Scientist: An arginine sits on a helix at the centre of this site, with hydrophobic side chains close by. It belongs to an ankyrin repeat protein from Legionella, and the binder is a nanobody, numbered sequentially along its chain.

The target, possibly one domain of the protein, is: MYTRARFGKELKERVSFQEDIRKIAAWAHEVYIEGSPDQDVEFLRILLILNKMEDGPEFSICFKRLNEIADDLIAGKRNINMDY

The starting nanobody is: QVQLAETGGGLVQPGGARTLSCAASESISSLILIGWYRQAPGKPRELVAEIIRTGSTEYGDSLKGRFTISRDNAANTVNLQMNNLAPEDTALYYCNAFDRRGGRVYEYWGQGTQVTVSS

Predicted starting complex, target first:
């Protein structure tokens, strides 16, 4: 099961070697399917937004912003800004 | 495509209350996540409240306790009850929703409804 912090650490690693955005999006979908903590509605929304990145470049989030999102997840920040 | 329509905005006095409603062109039970956001002039859009199909909710940090999100299956709306409104709550309030079909995630936004709290 993925927690915010575990997801954030793995996202940061994938960003650090510039993994293909569509692979990061597919991974977010796999995390969503596997199930996140039941009460973490914001985390579920973040996974949906990241999964949407595979739909086209207009939905892509740049690596700099993905790294910031990863840091926020690791830190346990709430109400993370997903506007890009 | 799902269309979202917000109603319930308007002028309200400080300390007042107001309920916003978000109606969807399809059953709200088919949507994964429905939420309310707001944007004041010159500020970024921020989360107010969101609710998933199972009923779990999330609120913006500064808004929890005054605002309540709920589903109304009979009316096919997701409602935002706002209490003890203050001038800093003045903003354009948007409904947002996520759906999944054909293995793809779709995101929808309404046009927004203005809430103005007179000072």
């Amino acid at each position: 099961m993925y927690t915010r912090a575990r997801f954030g650490k793995e996202l940061k690693e994938r960003v650090s070697f510039q993994e293909d955005i569509r692979k990061i999006a597919a991974w977010a979908h796999e995390v969503y399917i596997e199930g996140s903590p039941d009460q973490d509605v914001e985390f579920l929304r973040i996974l949906l937004i990241l999964n949407k990145m595979e739909d086209g470049p207009e939905f892509s989030i740049c690596f700099k912003r993905l790294n910031e999102i990863a840091d926020d997840l690791i830190a346990g920040k709430r109400n993370i800004n997903m506007d890009y | 495509q799902v269309q979202l329509a917000e109603t319930g905005g308007g002028l309200v006095q400080p300390g007042g209350a107001r309920t916003l409603s978000c109606a969807a062109s399809e059953s709200i039970s088919s949507l994964i996540l429905i939420g309310w956001y707001r944007q004041a002039p010159g500020k970024p859009r921020e989360l107010v409240a969101e609710i998933i199909r199972t009923g779990s909710t999330e609120y913006g940090d500064s808004l929890k306790g005054r605002f309540t999100i709920s589903r109304d299956n009979a009316a096919n709306t997701v409602n935002l009850q706002m209490n003890n409104l203050a001038p800093e709550d003045t903003a354009l309030y948007y409904c947002n929703a996520f759906d999944r079909r054909g293995g793809r995630v779709y995101e929808y936004w309404g046009q927004g409804t203005q809430v103005t709290v007179s000072s």

Colleague: That is the target's Arg45, which forms a salt bridge with the binder's Glu50. All structures here, and all verdicts on whether binding rises, falls or holds, are computed rather than measured.

Scientist: Explain whether the E58Y, V105D variant gains or loses affinity compared with the starting design.

Colleague: It loses a great deal of predicted affinity, and no reliable pose emerges. In CDR2, Glu58 pairs with target Arg78; in CDR3, Val105 packs against target Leu48, Asn51 and Lys52. Losing the salt bridge or putting a charge beside that leucine could each be responsible.

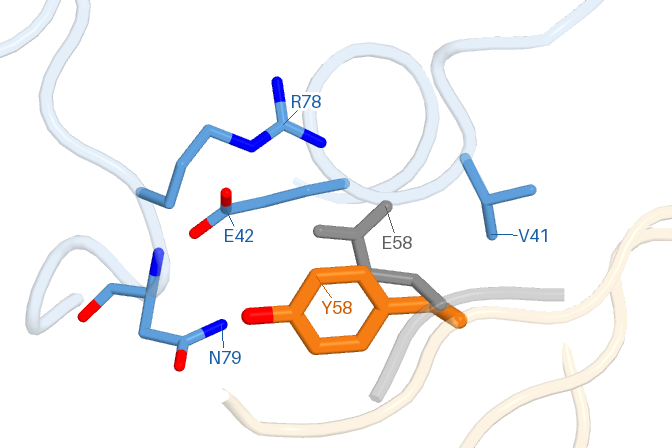
E58Y overlaid on the starting pose near target Val41, Glu42, Arg78 and Asn79, with the old side chain gray, the new one orange and target residues blue. Only one of the repeated predictions is pictured each time, with dashes for its possible hydrogen bonds; only those that persist from model to model count as bonds in the text.

Scientist: Would F98Y make the binder better?

Colleague: Probably not; predicted binding looks unchanged. Either ring at this CDR3 position lies against target Arg45, Leu48 and Ile49, so the hydroxyl seems to add little. At target Lys52, Val105 gains a backbone hydrogen bond while Glu107 loses a salt bridge. Phe98 stays.

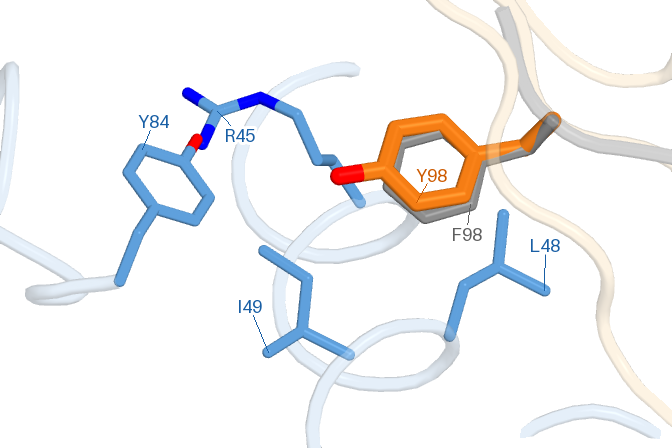
F98Y beside target Arg45, Leu48, Ile49 and Tyr84.

Scientist: Do I52V, S56P, Y59N and V105F confer improved recognition of the target?

Colleague: No, predicted recognition worsens sharply, leaving the placement uncertain. In CDR2, Ile52 rests on target Val41 and Leu44, while Ser56 and Tyr59 only graze the surface. Proline might distort that loop, or phenylalanine might crowd target Leu48, but the effects can't be separated.

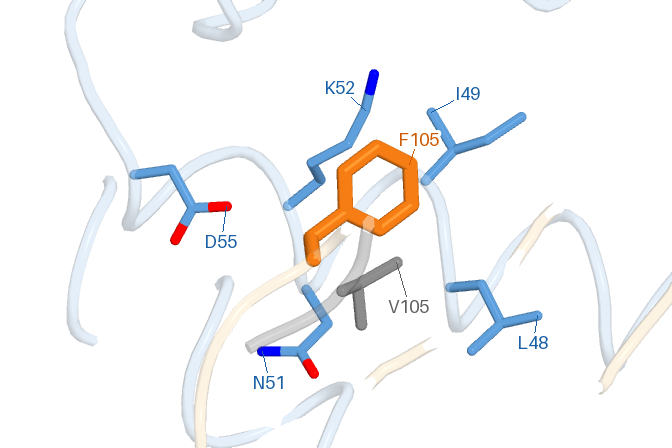
V105F overlaid on the earlier pose near target Leu48, Asn51 and Lys52.

Scientist: Any binding penalty from L33N with G103Y?

Colleague: Yes, a large predicted penalty, with no dependable pose. Leu33 in CDR1 packs against target Arg45, a role that polar asparagine may fill poorly. Gly103 in CDR3 just brushes target Glu54, but its flexibility could matter to the loop.

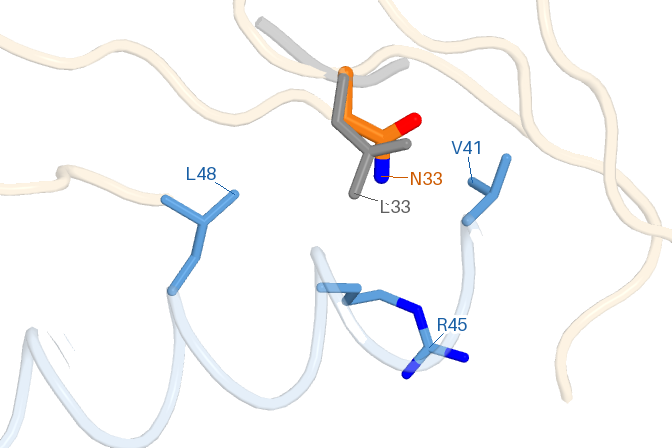
L33N overlaid on the earlier pose near target Val41, Arg45 and Leu48.

Scientist: Does the L33F, E50N, I52E, Y59L variant gain or lose affinity against the running best?

Colleague: It is predicted to lose heavily, and its position is unresolved. The mutations remove the charge that pairs with target Arg45, add bulk beside it, and put an acid where Ile52 meets hydrophobic target Val41 and Leu44. Any of these might hurt.

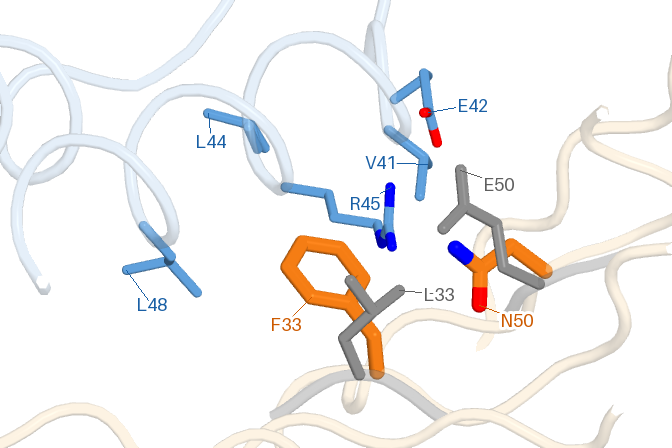
L33F and E50N with target Val41, Leu44, Arg45 and Leu48.

Scientist: Would L33E, S56R, E58D and R100K make the binder better?

Colleague: Probably not; the prediction is far worse and gives no trustworthy pose. A charge replaces the Leu33 packing, aspartate shortens the reach toward target Arg78, and lysine may not reproduce the hydrogen bonds from Arg100 in CDR3 to target His29 and Asn51. No single cause stands out, and the starting design remains the running best.

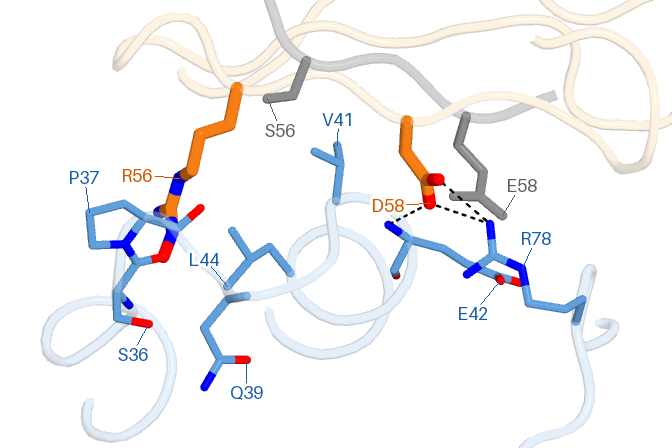
E58D and S56R near target Gln39, Val41, Glu42 and Arg78.

Scientist: Do S56N and T57S confer improved recognition?

Colleague: Yes, predicted recognition improves. Where Ser56 hardly reaches the target, Asn56 hydrogen-bonds to the backbone of its loop residue Asp38. Position 57 only skims target Val41 either way. Glu58 also gains hydrogen bonds to the backbone of target Val41 and Glu42. The longer amide is a plausible contributor, though it isn't tested alone. Both mutations carry forward.

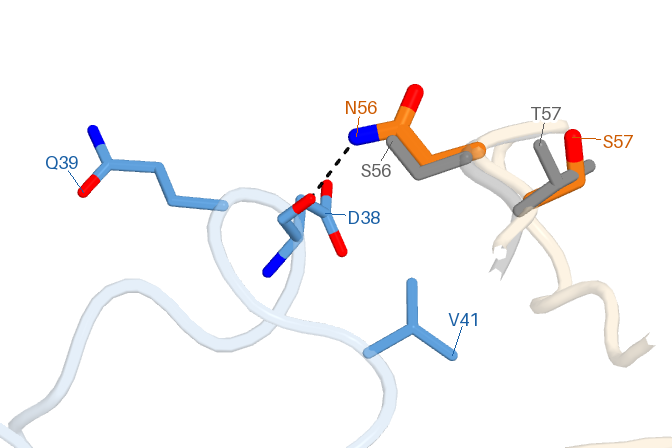
S56N and T57S beside target Asp38, Gln39 and Val41.

Scientist: Any binding penalty from I52H with R100L?

Colleague: None predicted, and no bonus either. His52 keeps the packing on target Val41 and Leu44 and adds a hydrogen bond to target Tyr32. Leu100 gives up the arginine's hydrogen bonds but packs against target His29 and Tyr32, while Glu58 loses its bonds to the target backbone. Gains and losses may cancel, and neither mutation is kept.

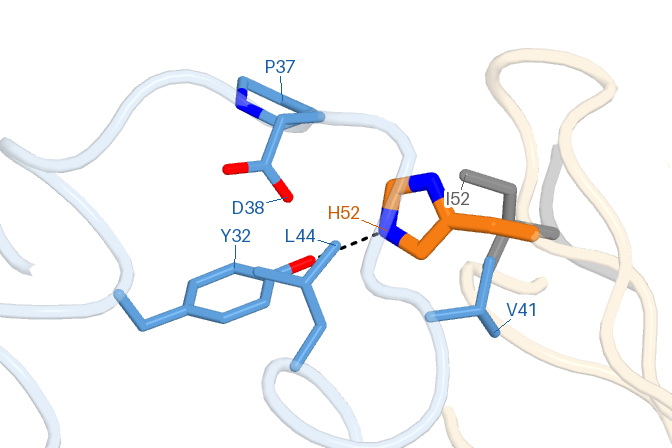
I52H among target Tyr32, Asp38, Val41 and Leu44.

Scientist: Explain whether the E58N variant gains or loses affinity compared with the running best.

Colleague: It gains predicted affinity. Glu58 has a salt bridge to target Arg78, but also sits near the target's acidic Asp40 and Glu42. Neutral Asn58 still packs on target Val41 and hydrogen-bonds to target Arg78 and Asn79, and the binder's Tyr59 gains a backbone hydrogen bond to that asparagine. Less repulsion and the new bonds apparently outweigh the lost salt bridge. This becomes the running best.

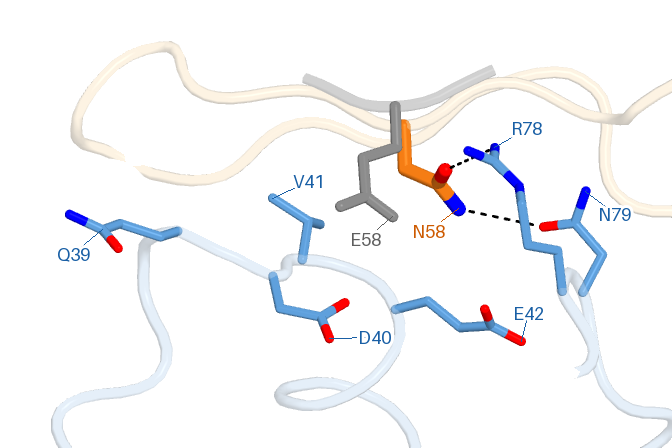
E58N amid target Asp40, Val41, Glu42, Arg78 and Asn79.

Scientist: Would N56A and R100M make the binder better?

Colleague: Probably not; predicted binding looks about the same. Ala56 loses the hydrogen bond to target Asp38, and Met100 trades those to target His29 and Asn51 for added packing on target Tyr32. Either these bonds are dispensable or the packing compensates. The running best stands.

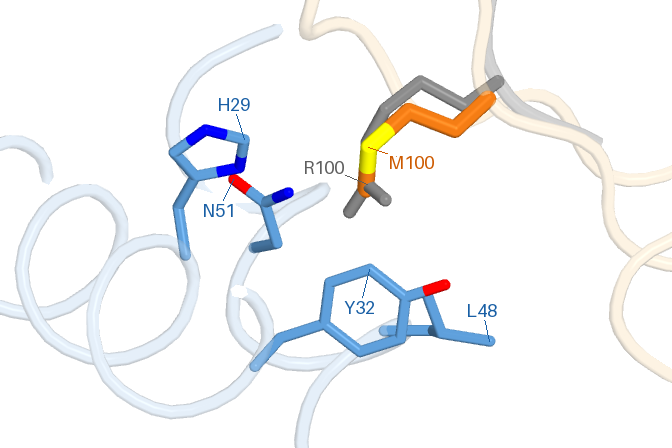
R100M near target His29, Tyr32, Leu48 and Asn51.

Scientist: Do L33I, F98W, R101S and V105T confer improved recognition?

Colleague: Yes, recognition is predicted to improve. Ile33 extends its packing from target Arg45 to Leu44 and Leu48. The larger Trp98 trades target Arg45 for Lys52 while keeping Leu48 and Ile49. Thr105, shaped like valine but with a hydroxyl, stays on target Leu48 and hydrogen-bonds to Asn51 and, through backbone, Lys52. Position 101 has no steady contact either way.

Arg100 also settles against target Tyr32 and Leu48, although Glu107 loses its salt bridge. Fuller coverage of the leucines may explain the gain, but the credit is shared, and all four mutations carry forward.

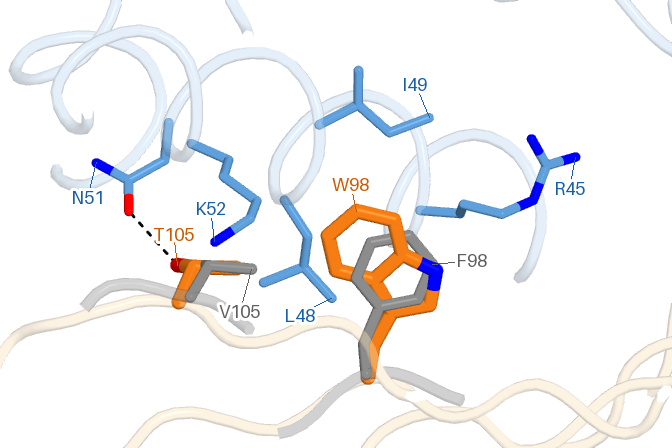
V105T and F98W with target Arg45, Leu48, Ile49, Asn51 and Lys52.

Scientist: Any binding penalty from I33Y?

Colleague: Yes, a large one in the prediction, which no longer settles on a pose. Ile33 fits against target Leu44, Arg45 and Leu48. This mutation comes alone, so the position is clearly sensitive, and tyrosine is probably too bulky for it.

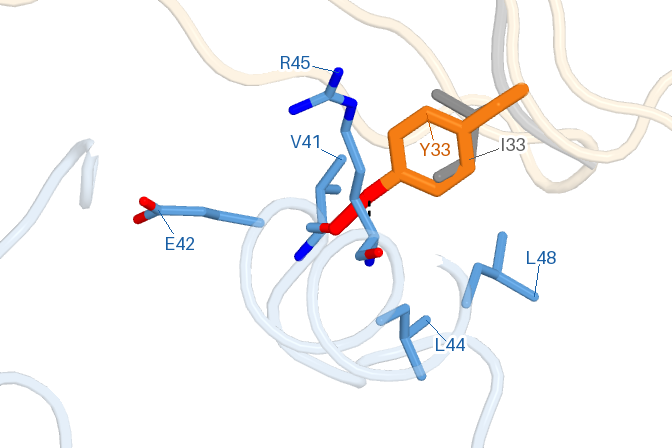
I33Y near target Val41, Leu44, Arg45 and Leu48.

Scientist: Does the I32G, E50I, G103Y, T105E variant gain or lose affinity?

Colleague: It loses much of its predicted affinity and has no credible pose. Glycine removes the CDR1 side chain that covers target Tyr32, Leu44 and Leu48. Ile50 cannot pair with target Arg45, and Glu105 brings charge toward target Leu48. The blame can't be assigned.

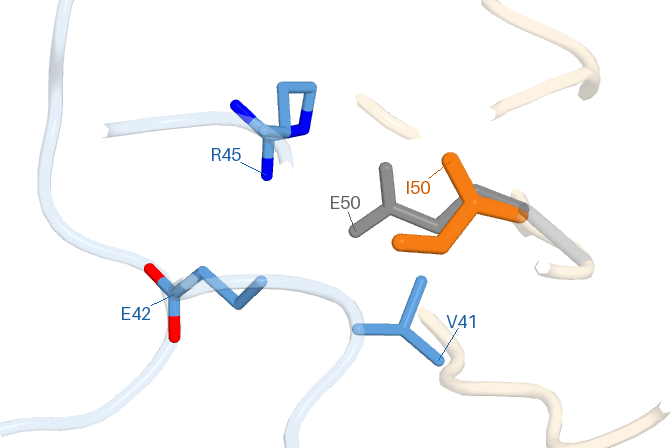
E50I overlaid on the earlier pose near target Val41, Glu42 and Arg45.

Scientist: Would E50Q and S57T make the binder better?

Colleague: Probably not; predicted binding looks far worse. Gln50 still touches target Val41 but loses both the packing and the salt bridge with Arg45. New contacts, including a hydrogen bond from framework Tyr37 to that arginine, don't compensate. Thr57 merely restores the starting residue and hardly touches the target, so the missing charge is the likelier cause.

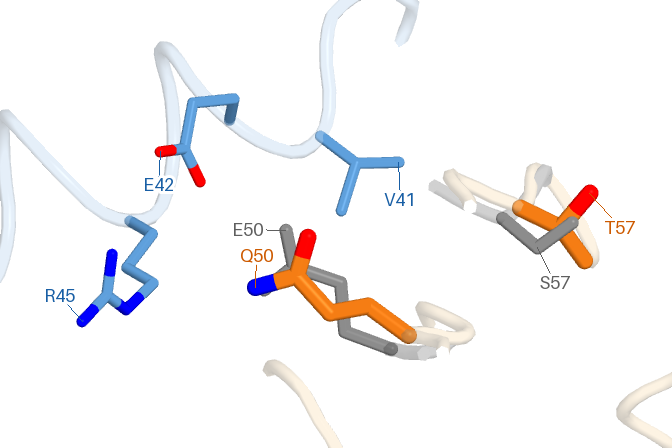
E50Q and S57T with target Val41, Glu42 and Arg45.

Scientist: Does N58Q confer improved recognition?

Colleague: No, predicted recognition worsens. In the running best, Asn58 packs on target Val41 and hydrogen-bonds to Asn79. Glutamine, one carbon longer, meets target Glu42 and Arg78 instead, and Tyr59 loses its backbone bond to Asn79. Length seems to matter as well as neutrality, so Asn58 stays.

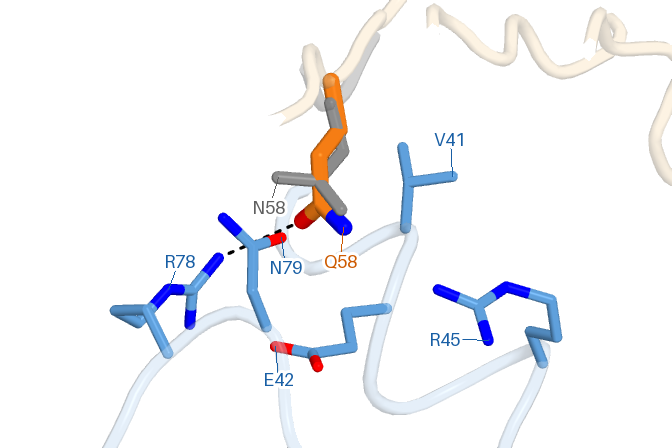
N58Q near target Val41, Glu42, Arg78 and Asn79.

Scientist: Any binding penalty from I32V?

Colleague: None is expected, and no bonus either. The smaller valine loses contact with target Tyr32 but still packs on Leu44 and Leu48, suggesting the tyrosine contact adds little. The binder keeps Ile32.

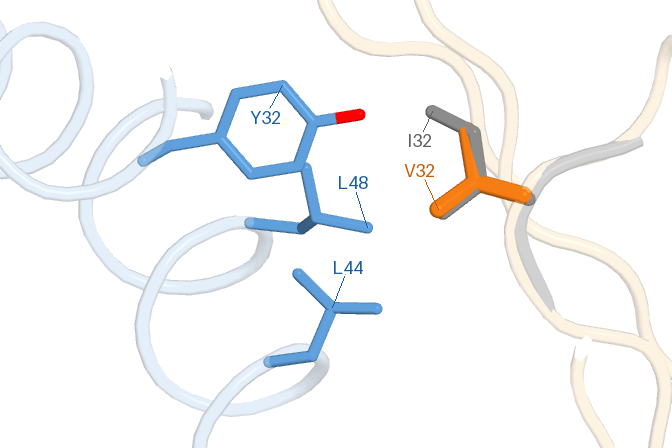
I32V beside target Tyr32, Leu44 and Leu48.

Scientist: Explain whether the I33K, E50L, W98M, R100N variant gains or loses affinity.

Colleague: Predicted affinity drops steeply, and the pose is unreliable. Lys33 would put a positive charge beside target Arg45 just as Leu50 removes its acidic partner. Met98 and Asn100 also shrink side chains that cover target Leu48. Each could contribute.

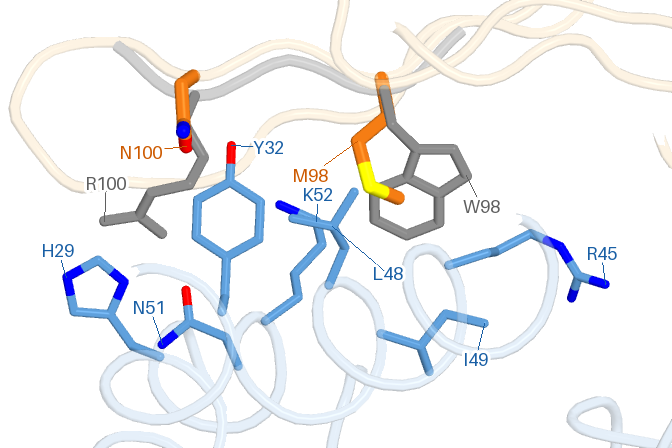
R100N and W98M overlaid on the earlier pose near target His29, Tyr32, Leu48, Ile49 and Asn51.

Scientist: Would T105Q make the binder better?

Colleague: Probably not; the prediction looks far worse. Yet Gln105 keeps threonine's contacts with target Leu48, Asn51 and Lys52. Arg100 does lose its packing on target Tyr32 and Leu48, so the longer side chain may disturb CDR3, but the contacts don't fully explain so large a drop.

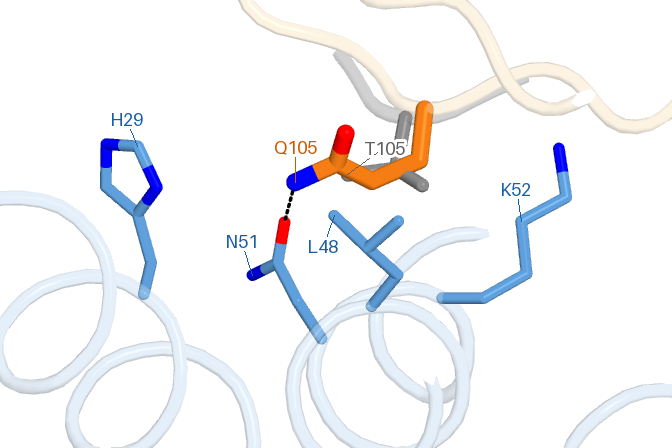
T105Q with target His29, Leu48, Asn51 and Lys52.

Scientist: Does I32L confer improved recognition?

Colleague: No; predicted recognition is essentially unaffected. Leu32 keeps target Leu48 but loses Tyr32 and Leu44, and Arg100 also slips off that tyrosine. The position seems tolerant of aliphatic shape, and the mutation isn't kept.

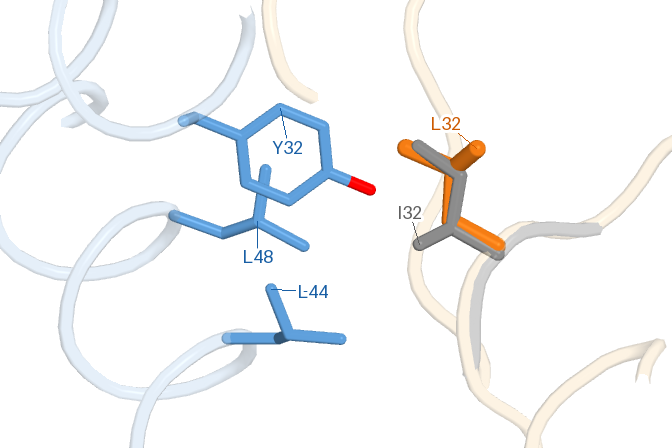
I32L near target Tyr32, Leu44 and Leu48.

Scientist: Which design comes out best overall?

Colleague: The one carrying L33I, S56N, T57S, E58N, F98W, R101S and V105T. It is predicted to bind far better than the start, with a confidently modelled interface.

Its sequence is: QVQLAETGGGLVQPGGARTLSCAASESISSLIIIGWYRQAPGKPRELVAEIIRTGNSNYGDSLKGRFTISRDNAANTVNLQMNNLAPEDTALYYCNAWDRSGGRTYEYWGQGTQVTVSS

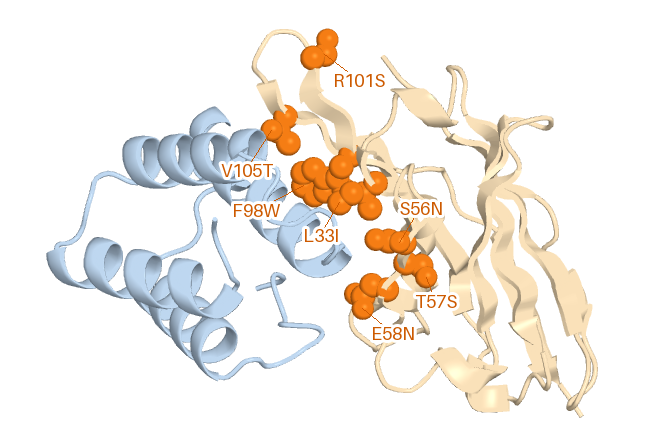
The whole final complex, with the target pale blue, the binder pale orange and side chains that differ from the start as orange spheres.

Scientist: So what does this target want from a binder?

Colleague: The predictions favor an acid at binder position 50 to pair with target Arg45, and hydrophobic cover for target Leu44, Leu48 and Ile49. That cover comes from an aliphatic residue at 32, isoleucine at 33 and an aromatic at 98, tryptophan in the best design. They also favor compact threonine at 105, facing target Leu48 and Asn51, and short, neutral asparagine at 58, facing target Asn79. Binder positions 52, 56 and 100 appear more forgiving, though that evidence comes from paired mutations.

They argue against tyrosine at 33 and glutamine at 58 or 105, each unfavorable on its own. Removing the charge at 50 also looks risky: it is never tested alone, but every variant lacking it is predicted to bind far worse.